Reshaping a nanobody against a Streptomyces cobalamin-dependent protein

The starting design was a 118-residue nanobody (VHH) set against a cobalamin-dependent protein from Streptomyces. Every structure and binding outcome here is a computed prediction, with no experiment behind it.

Target sequence: MNDSVVIAVHPDHRATEPVGPVGTPAAAAGPVVLACVPGEQHSLALEALHAGLVELGLPTRMFGAAVPTEALTAAVRRLGPKAVLLWAQTRSTADLPLARHVADTRWGVKGARGHPAVLLGGPGWAGRPVRGMLRPPGLRDALGTLSALYDPLAPVTRS

Starting nanobody: QVQLQESGGGLVQAGGSLRLSCAASGTTFSEYNMGWYRQAPGKERELVAGISTVGATKYADSVKSRFTISRDNAKNTVYLQMNSLKPEDTAVYYCAARHYLDSSRLYWGQGTQVTVSS

Co-folded model of the target and the binder:
Amino acid sequence: MNDSVVIAVHPDHRATEPVGPVGTPAAAAGPVVLACVPGEQHSLALEALHAGLVELGLPTRMFGAAVPTEALTAAVRRLGPKAVLLWAQTRSTADLPLARHVADTRWGVKGARGHPAVLLGGPGWAGRPVRGMLRPPGLRDALGTLSALYDPLAPVTRS
Amino acid sequence: QVQLQESGGGLVQAGGSLRLSCAASGTTFSEYNMGWYRQAPGKERELVAGISTVGATKYADSVKSRFTISRDNAKNTVYLQMNSLKPEDTAVYYCAARHYLDSSRLYWGQGTQVTVSS
């Protein structure tokens, strides 16, 4: 499907539907899923990360704010993402149980099950245990980590 | 300064297997994306397999399902398991490393010859 053709004003999307432009459709591998945790209204940093991933040509799906746990889990199973980045600006929104639930999500057949890398973005996660998950300290680190999931030896900047 | 030393190359019959190793020194290994390139005579060096600092992998289409890259951070070593080898896999194999924050510099090993006889 051509994800660049958006002519009409979008209705309110349920949390399982991506909003805004998506990255290139080239990869057989799953996309990077970007979402704010429930209750998180600060999306500007996530929007900047989304723009950087699109500029690098990486497949991305950005969800709107405050995606409910069940909707996010269903989307992860449906999309089979390489990574999920969960944005939390404040400590009060940094929902670690949600992050753990996403990290434990599996799809596919036994012996070949996929799972996402989970990245915890934003200052709300500071000081939280991150076992089995990644906490990039800034936008450049997030882009480098995510880009390397698709091509470990490619430079972070567009070549 | 990152130093990379390959080993495990050699002569093998088609259908056989080899395991290449690359030992890294002079760095914090866990901060480097690692990989293997190869270069046959008269051809450009090409990516064979890569593995990120977090274990994500990428393979050239020509080796997918036959080759497996892995890393052991405790031993500062990256491996390439090569199964079902074909004469077309004959090349010098190079270990490569790039710091996950450094977009401009690739470090190279000296290479190890792999020759697959028919």

Residues are numbered sequentially along each chain, not by an antibody scheme. The nanobody sat over a helical stretch near the target's C-terminus and the loop after it. In CDR1, N33 rested on target P152 and hydrogen-bonded to its backbone, while framework Y37 met target L153. In CDR2, S52, V54 and A56 together covered target L134, A148, L149 and P152, and K58 formed a salt bridge with target D151. In CDR3, R98 hydrogen-bonded to the backbone of target L153, L101 lay against target D141, and S103 reached target P155 and V156.

Each round made replacements in the nanobody and compared the result with the baseline, the best design up to that point.

Round 1. The call for N33L/L106I was that predicted binding went down. The variant could not be placed reliably on the target, so its contacts were unknown. Leucine's side chain cannot make the hydrogen bond that N33 had offered the backbone of target P152, whereas L106 in CDR3 had only grazed target L153. That made position 33 the likelier cause, though the two were not separated. The baseline stayed.

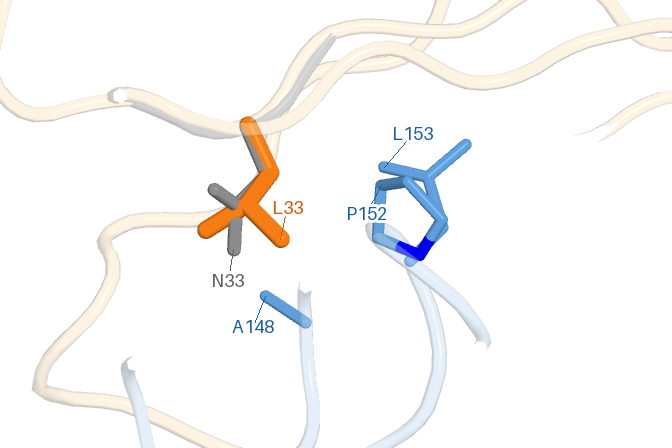
N33L near target A148, P152 and L153, with the variant laid onto the earlier pose, the old side chain gray, the new one orange and target residues blue. Only one of the repeated predictions is pictured each time, with dashes for its possible hydrogen bonds; only those that persist from model to model count as bonds in the text.

Round 2. The binder bearing I51M was predicted to engage the target about as tightly as the baseline did. Isoleucine and methionine alike only brushed target P152 from this CDR2 position, so exchanging one hydrophobic side chain for another probably altered little at the interface. The replacement was not kept.

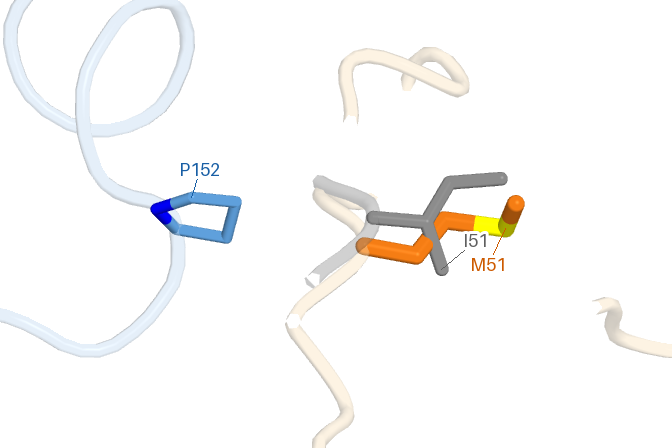
I51M beside target P152.

Round 3. Introducing A56P/S103H gave tighter predicted binding. In CDR2, P56 kept alanine's contact with target L149 and added target K82. In CDR3, S103 had touched target P155 and V156; H103 lay against target R140, D141 and V156, hydrogen-bonded to D141, and made a backbone-to-backbone hydrogen bond with V156. Binder S52 and L106 also gained contacts with target L149 and L153, respectively. Histidine reaches farther than serine and can bond to a carboxylate, while proline can stiffen a loop, so either might have helped. The pair entered the baseline.

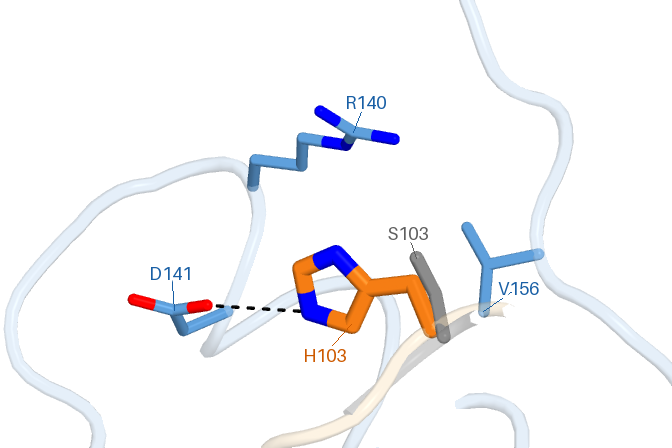
S103H with target R140, D141 and V156, the old binder laid onto the new pose.

Round 4. T53V/H103F was a large predicted loss for binding, and left no dependable pose. Phenylalanine offers a ring, as histidine does, but lacks the nitrogens needed to hydrogen-bond to target D141. T53 in CDR2 had made only glancing contact with target L134. A nonpolar ring beside an acidic residue was a plausible explanation, although T53V could have contributed. Both were dropped.

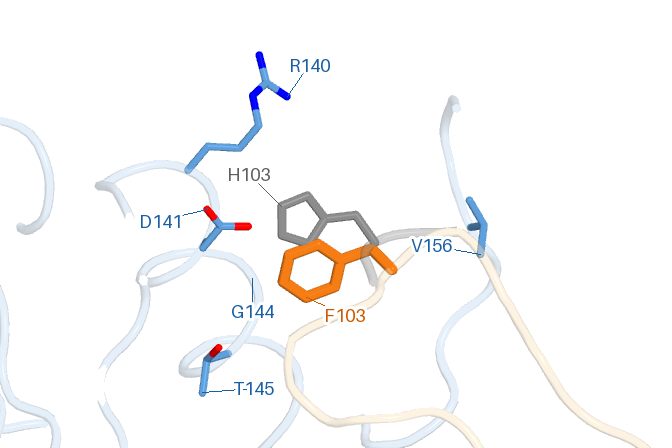
H103F among target R140, D141, G144, T145 and V156.

Round 5. According to the prediction, K58V/Y100N made the binder worse at holding the target. V58 touched target Y150 but gave up lysine's salt bridge to target D151. In CDR3, Y100 had been lying against target L134 and T145, whereas N100 made only a backbone hydrogen bond to T145. The pose shifted: framework Y37 gained hydrogen bonds to target D151 and L153, but binder N33, S52 and P56 each lost a contact. The new bonds apparently did not repay the lost charge pairing and packing, and the baseline held.

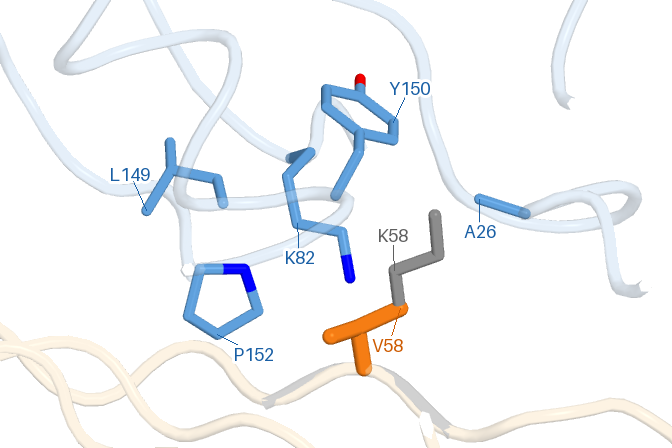
K58V near target K82, L149, Y150 and P152, the old binder laid onto the new pose.

Round 6. There was reason to expect that N33I/Y100S made binding much weaker. No trustworthy complex emerged. Isoleucine removed the amide with which N33 had bonded to the backbone of target P152, and serine removed the ring that had covered target L134 and T145. Either loss could have mattered, and neither replacement was carried forward.

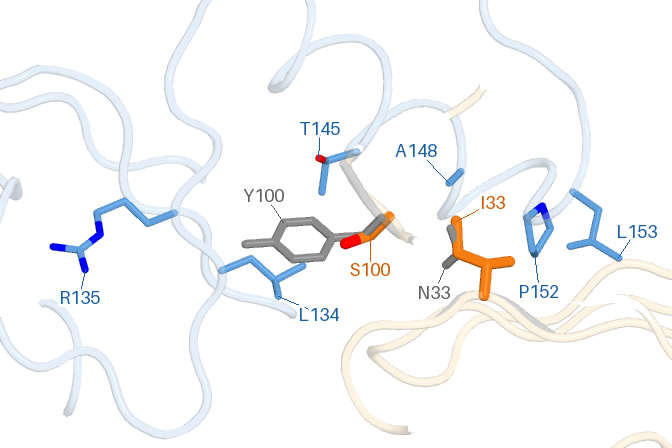
N33I/Y100S near target L134, T145, A148 and P152, the variant laid onto the earlier pose.

Round 7. For V54Y, the call was that predicted binding fell sharply, and the binder's placement became uncertain. In the baseline, this CDR2 valine had nestled against target A117, on a strand, and target L134. Tyrosine is far larger and carries a polar hydroxyl, so it probably did not fit a space suited to a compact hydrophobic group. Valine stayed.

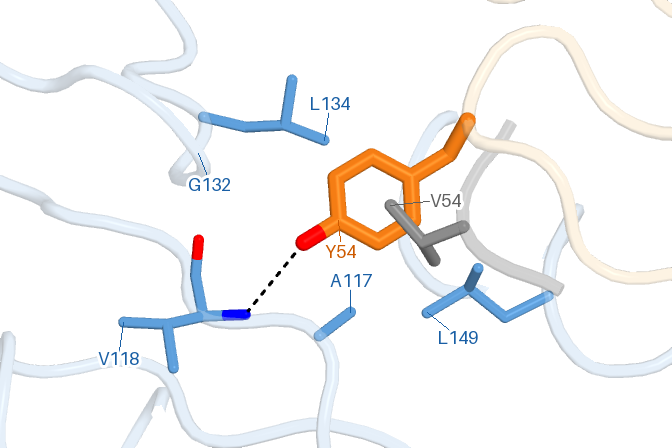
V54Y among target A117, V118, G132, L134 and L149.

Round 8. The binder bearing Y100I was predicted to engage the target more tightly than the baseline did. Isoleucine retained tyrosine's contacts with target L134 and T145, added target A148 and L149, and made a backbone hydrogen bond to T145. The pose shifted, bringing hydrogen bonds from binder N33 and S52 to the backbones of target A148 and L149, respectively, and from the backbone of binder V54 to target K82. Binder Y37 and R98 gave up interactions with target L153, and L101 left target D141. The smaller aliphatic side chain seemed to let the nanobody settle better against the helix. Y100I joined the baseline.

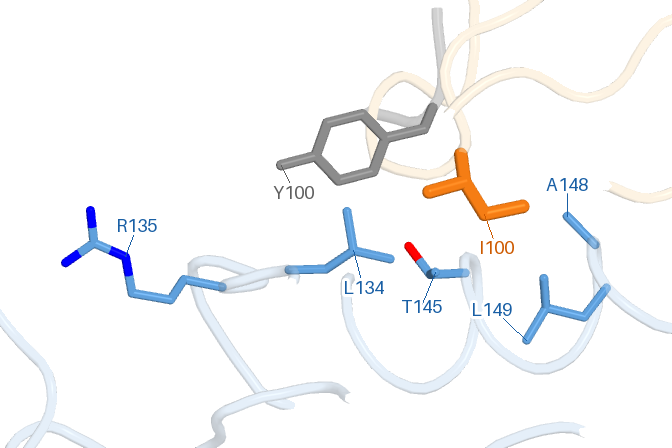
Y100I with target L134, R135, T145, A148 and L149.

Round 9. With I51Y/H103K introduced, predicted binding became far looser, and no pose could be relied on. In the baseline, H103 now rested on target D141 and G144 and hydrogen-bonded to both the side chain and the backbone of target T145. Lysine could in principle pair with D141, but its flexible chain may have been a poor substitute for the ring. Position 51 had scarcely reached target P152, yet a bulky tyrosine there might have disturbed CDR2 itself. Both were discarded.

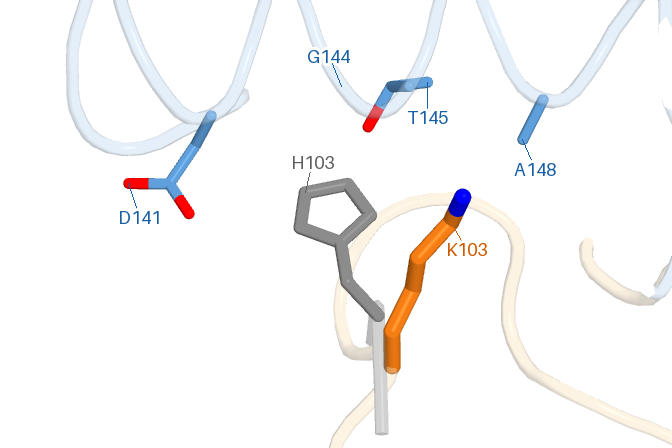
H103K near target D141, G144, T145 and A148, the variant laid onto the earlier pose.

Round 10. E31F/N33T was a heavy loss for predicted binding. In CDR1, F31 kept glutamate's contact with target L134 and added target G132, while binder L106 picked up target V156. T33 still touched target P152 and L153, but lacked asparagine's hydrogen bond to the backbone of target A148. Threonine is polar but shorter, and may not have reached. The missing bond was the visible cost, though E31F could not be cleared. The baseline was unchanged.

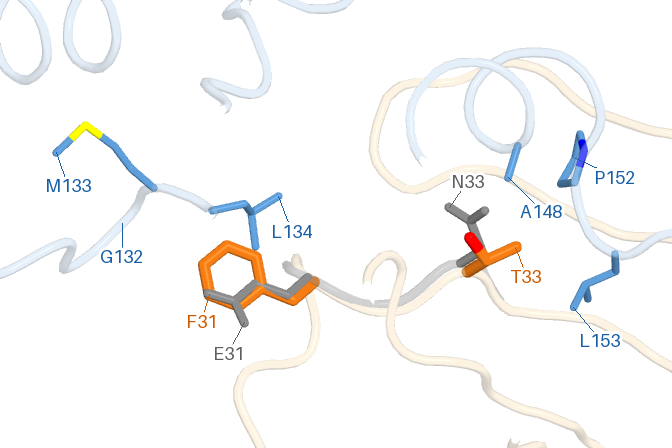
E31F/N33T with target G132, L134, A148, P152 and L153.

Round 11. By the prediction, S104D left the binder no better or worse at holding the target. This CDR3 serine had only skimmed target V156, and aspartate found no lasting partner. Neighbouring H103 lost both hydrogen bonds to target T145 without an evident penalty, suggesting that those particular bonds were dispensable. S104D was not adopted.

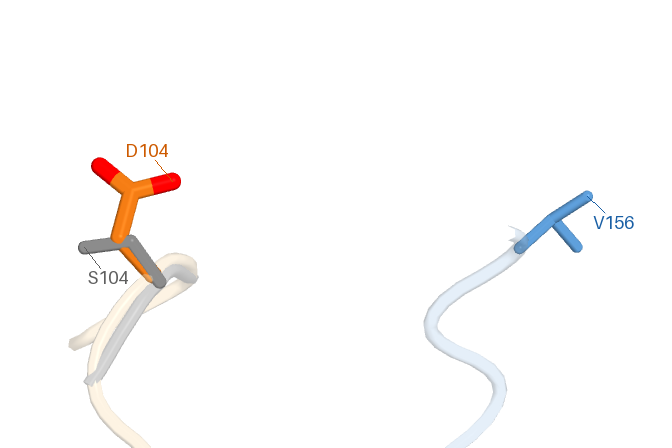
S104D beside target V156.

Round 12. There was reason to expect that T57L/S104V weakened binding. L57 in CDR2 stayed at the fringe of target P152, as threonine had, and V104 lost serine's faint contact with target V156. Binder H103 traded its hydrogen bonds to target T145 for packing against that residue and a bond to target D141. Since the T145 bonds had also vanished in round 11, the contacts did not clearly explain the decline. The pair was set aside.

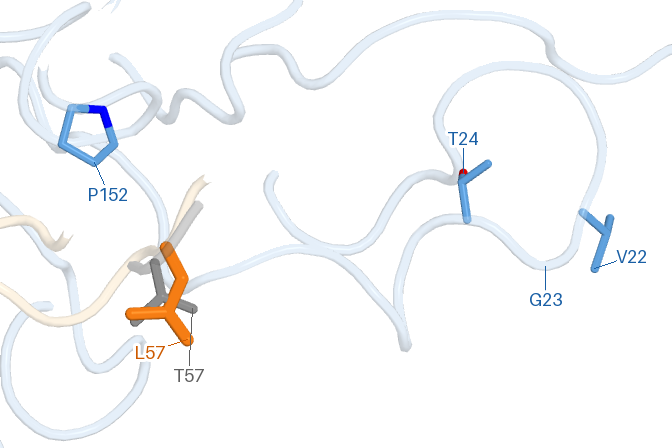
T57L near target V22, G23, T24 and P152.

Round 13. The call for I100T was a steep drop in predicted binding, with no credible pose. Threonine branches like isoleucine but is shorter and carries a hydroxyl. It was probably too small and polar for the largely hydrophobic patch formed by target L134, T145, A148 and L149. This single replacement agreed with the paired ones that had put asparagine or serine there. I100 remained.

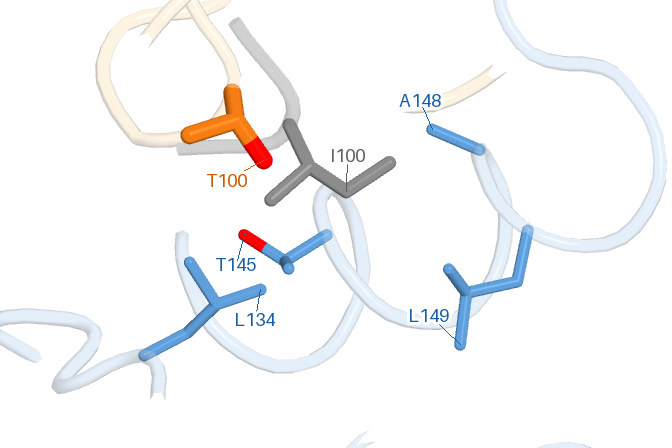
I100T among target L134, T145, A148 and L149.

Round 14. The binder bearing N33L/G55F was predicted to engage the target far less tightly than the baseline did, and its position could not be settled. Leucine again removed the amide at position 33, which now bonded to the backbone of target A148. G55 had no persistent target contact, but glycine permits backbone angles that phenylalanine resists, so the CDR2 turn may also have suffered. Neither was kept.

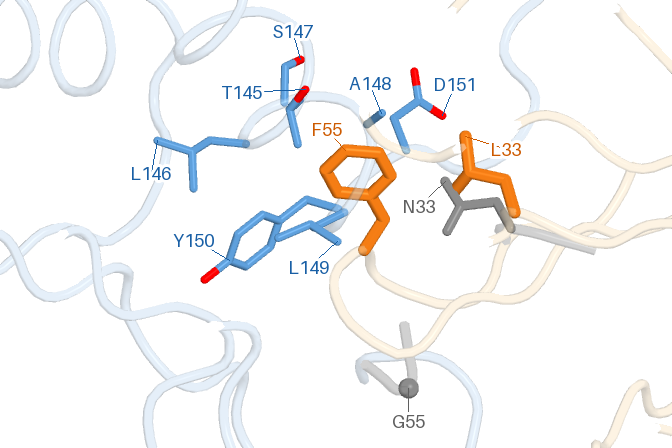
N33L/G55F near target T145 through D151, the variant laid onto the earlier pose.

Round 15. Introducing Y32N/I100L tightened predicted binding. Neither tyrosine nor asparagine at CDR1 position 32 made sustained contact with the target. L100 preserved isoleucine's contacts with target L134, T145 and L149 and the backbone hydrogen bond to T145, but no longer touched target A148. Binder L101 also lost contact with target T145. The contacts therefore did not account for the gain, which might have come from leucine's shape or an indirect effect of N32. Both replacements were kept.

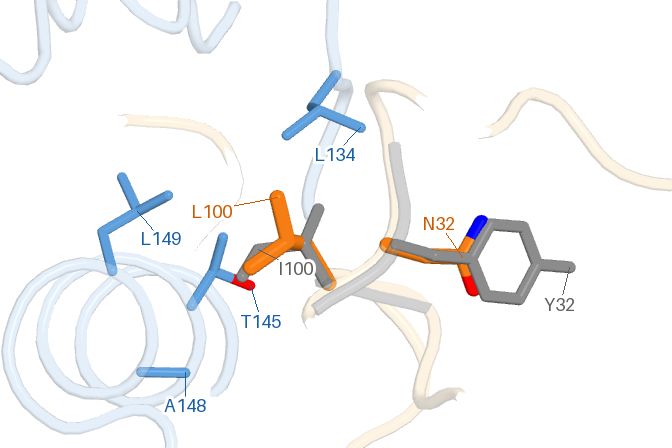
Y32N/I100L with target L134, T145, A148 and L149.

The best design overall thus carried Y32N/A56P/Y100L/S103H. It was predicted to bind far better than the starting nanobody, and its interface was modelled with confidence.

Final nanobody: QVQLQESGGGLVQAGGSLRLSCAASGTTFSENNMGWYRQAPGKERELVAGISTVGPTKYADSVKSRFTISRDNAKNTVYLQMNSLKPEDTAVYYCAARHLLDHSRLYWGQGTQVTVSS

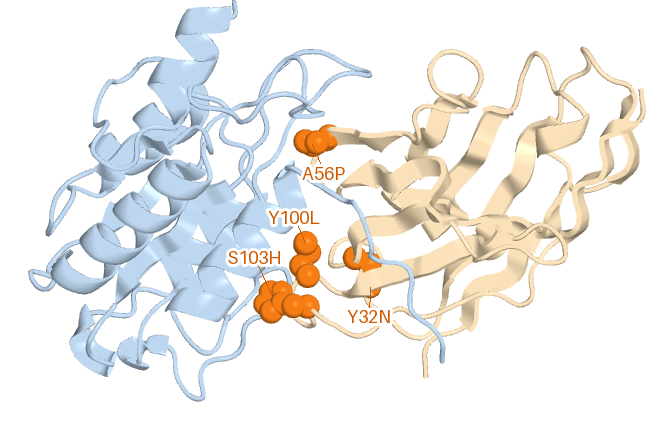
The whole final complex, with the target pale blue, the binder pale orange and the side chains that differ from the start shown as orange spheres.

Against this target, the predictions favored a medium-sized aliphatic side chain, leucine or isoleucine, at binder position 100, covering target L134, T145 and L149. They also favored compact valine at position 54, against target K82, A117 and L149. Both preferences had support from single replacements. Around this core, binder L101 lay along target L134, R135 and P136, and P56 met target K82 and Y150.

The polar partners in the favored design were binder N33 and S52, bonding to the backbones of target A148 and L149, K58 pairing with target D151, and H103 bonding to target D141. Every variant that replaced N33, K58 or H103 fared worse, although each carried a second change, and S52 was never varied.

The predictions argued against a small polar residue at position 100 or a bulky aromatic at 54 and, less firmly, against giving up the amide at 33, the positive charge at 58 or the histidine at 103. Replacements at the marginal positions 51, 57 and 104 brought no predicted benefit.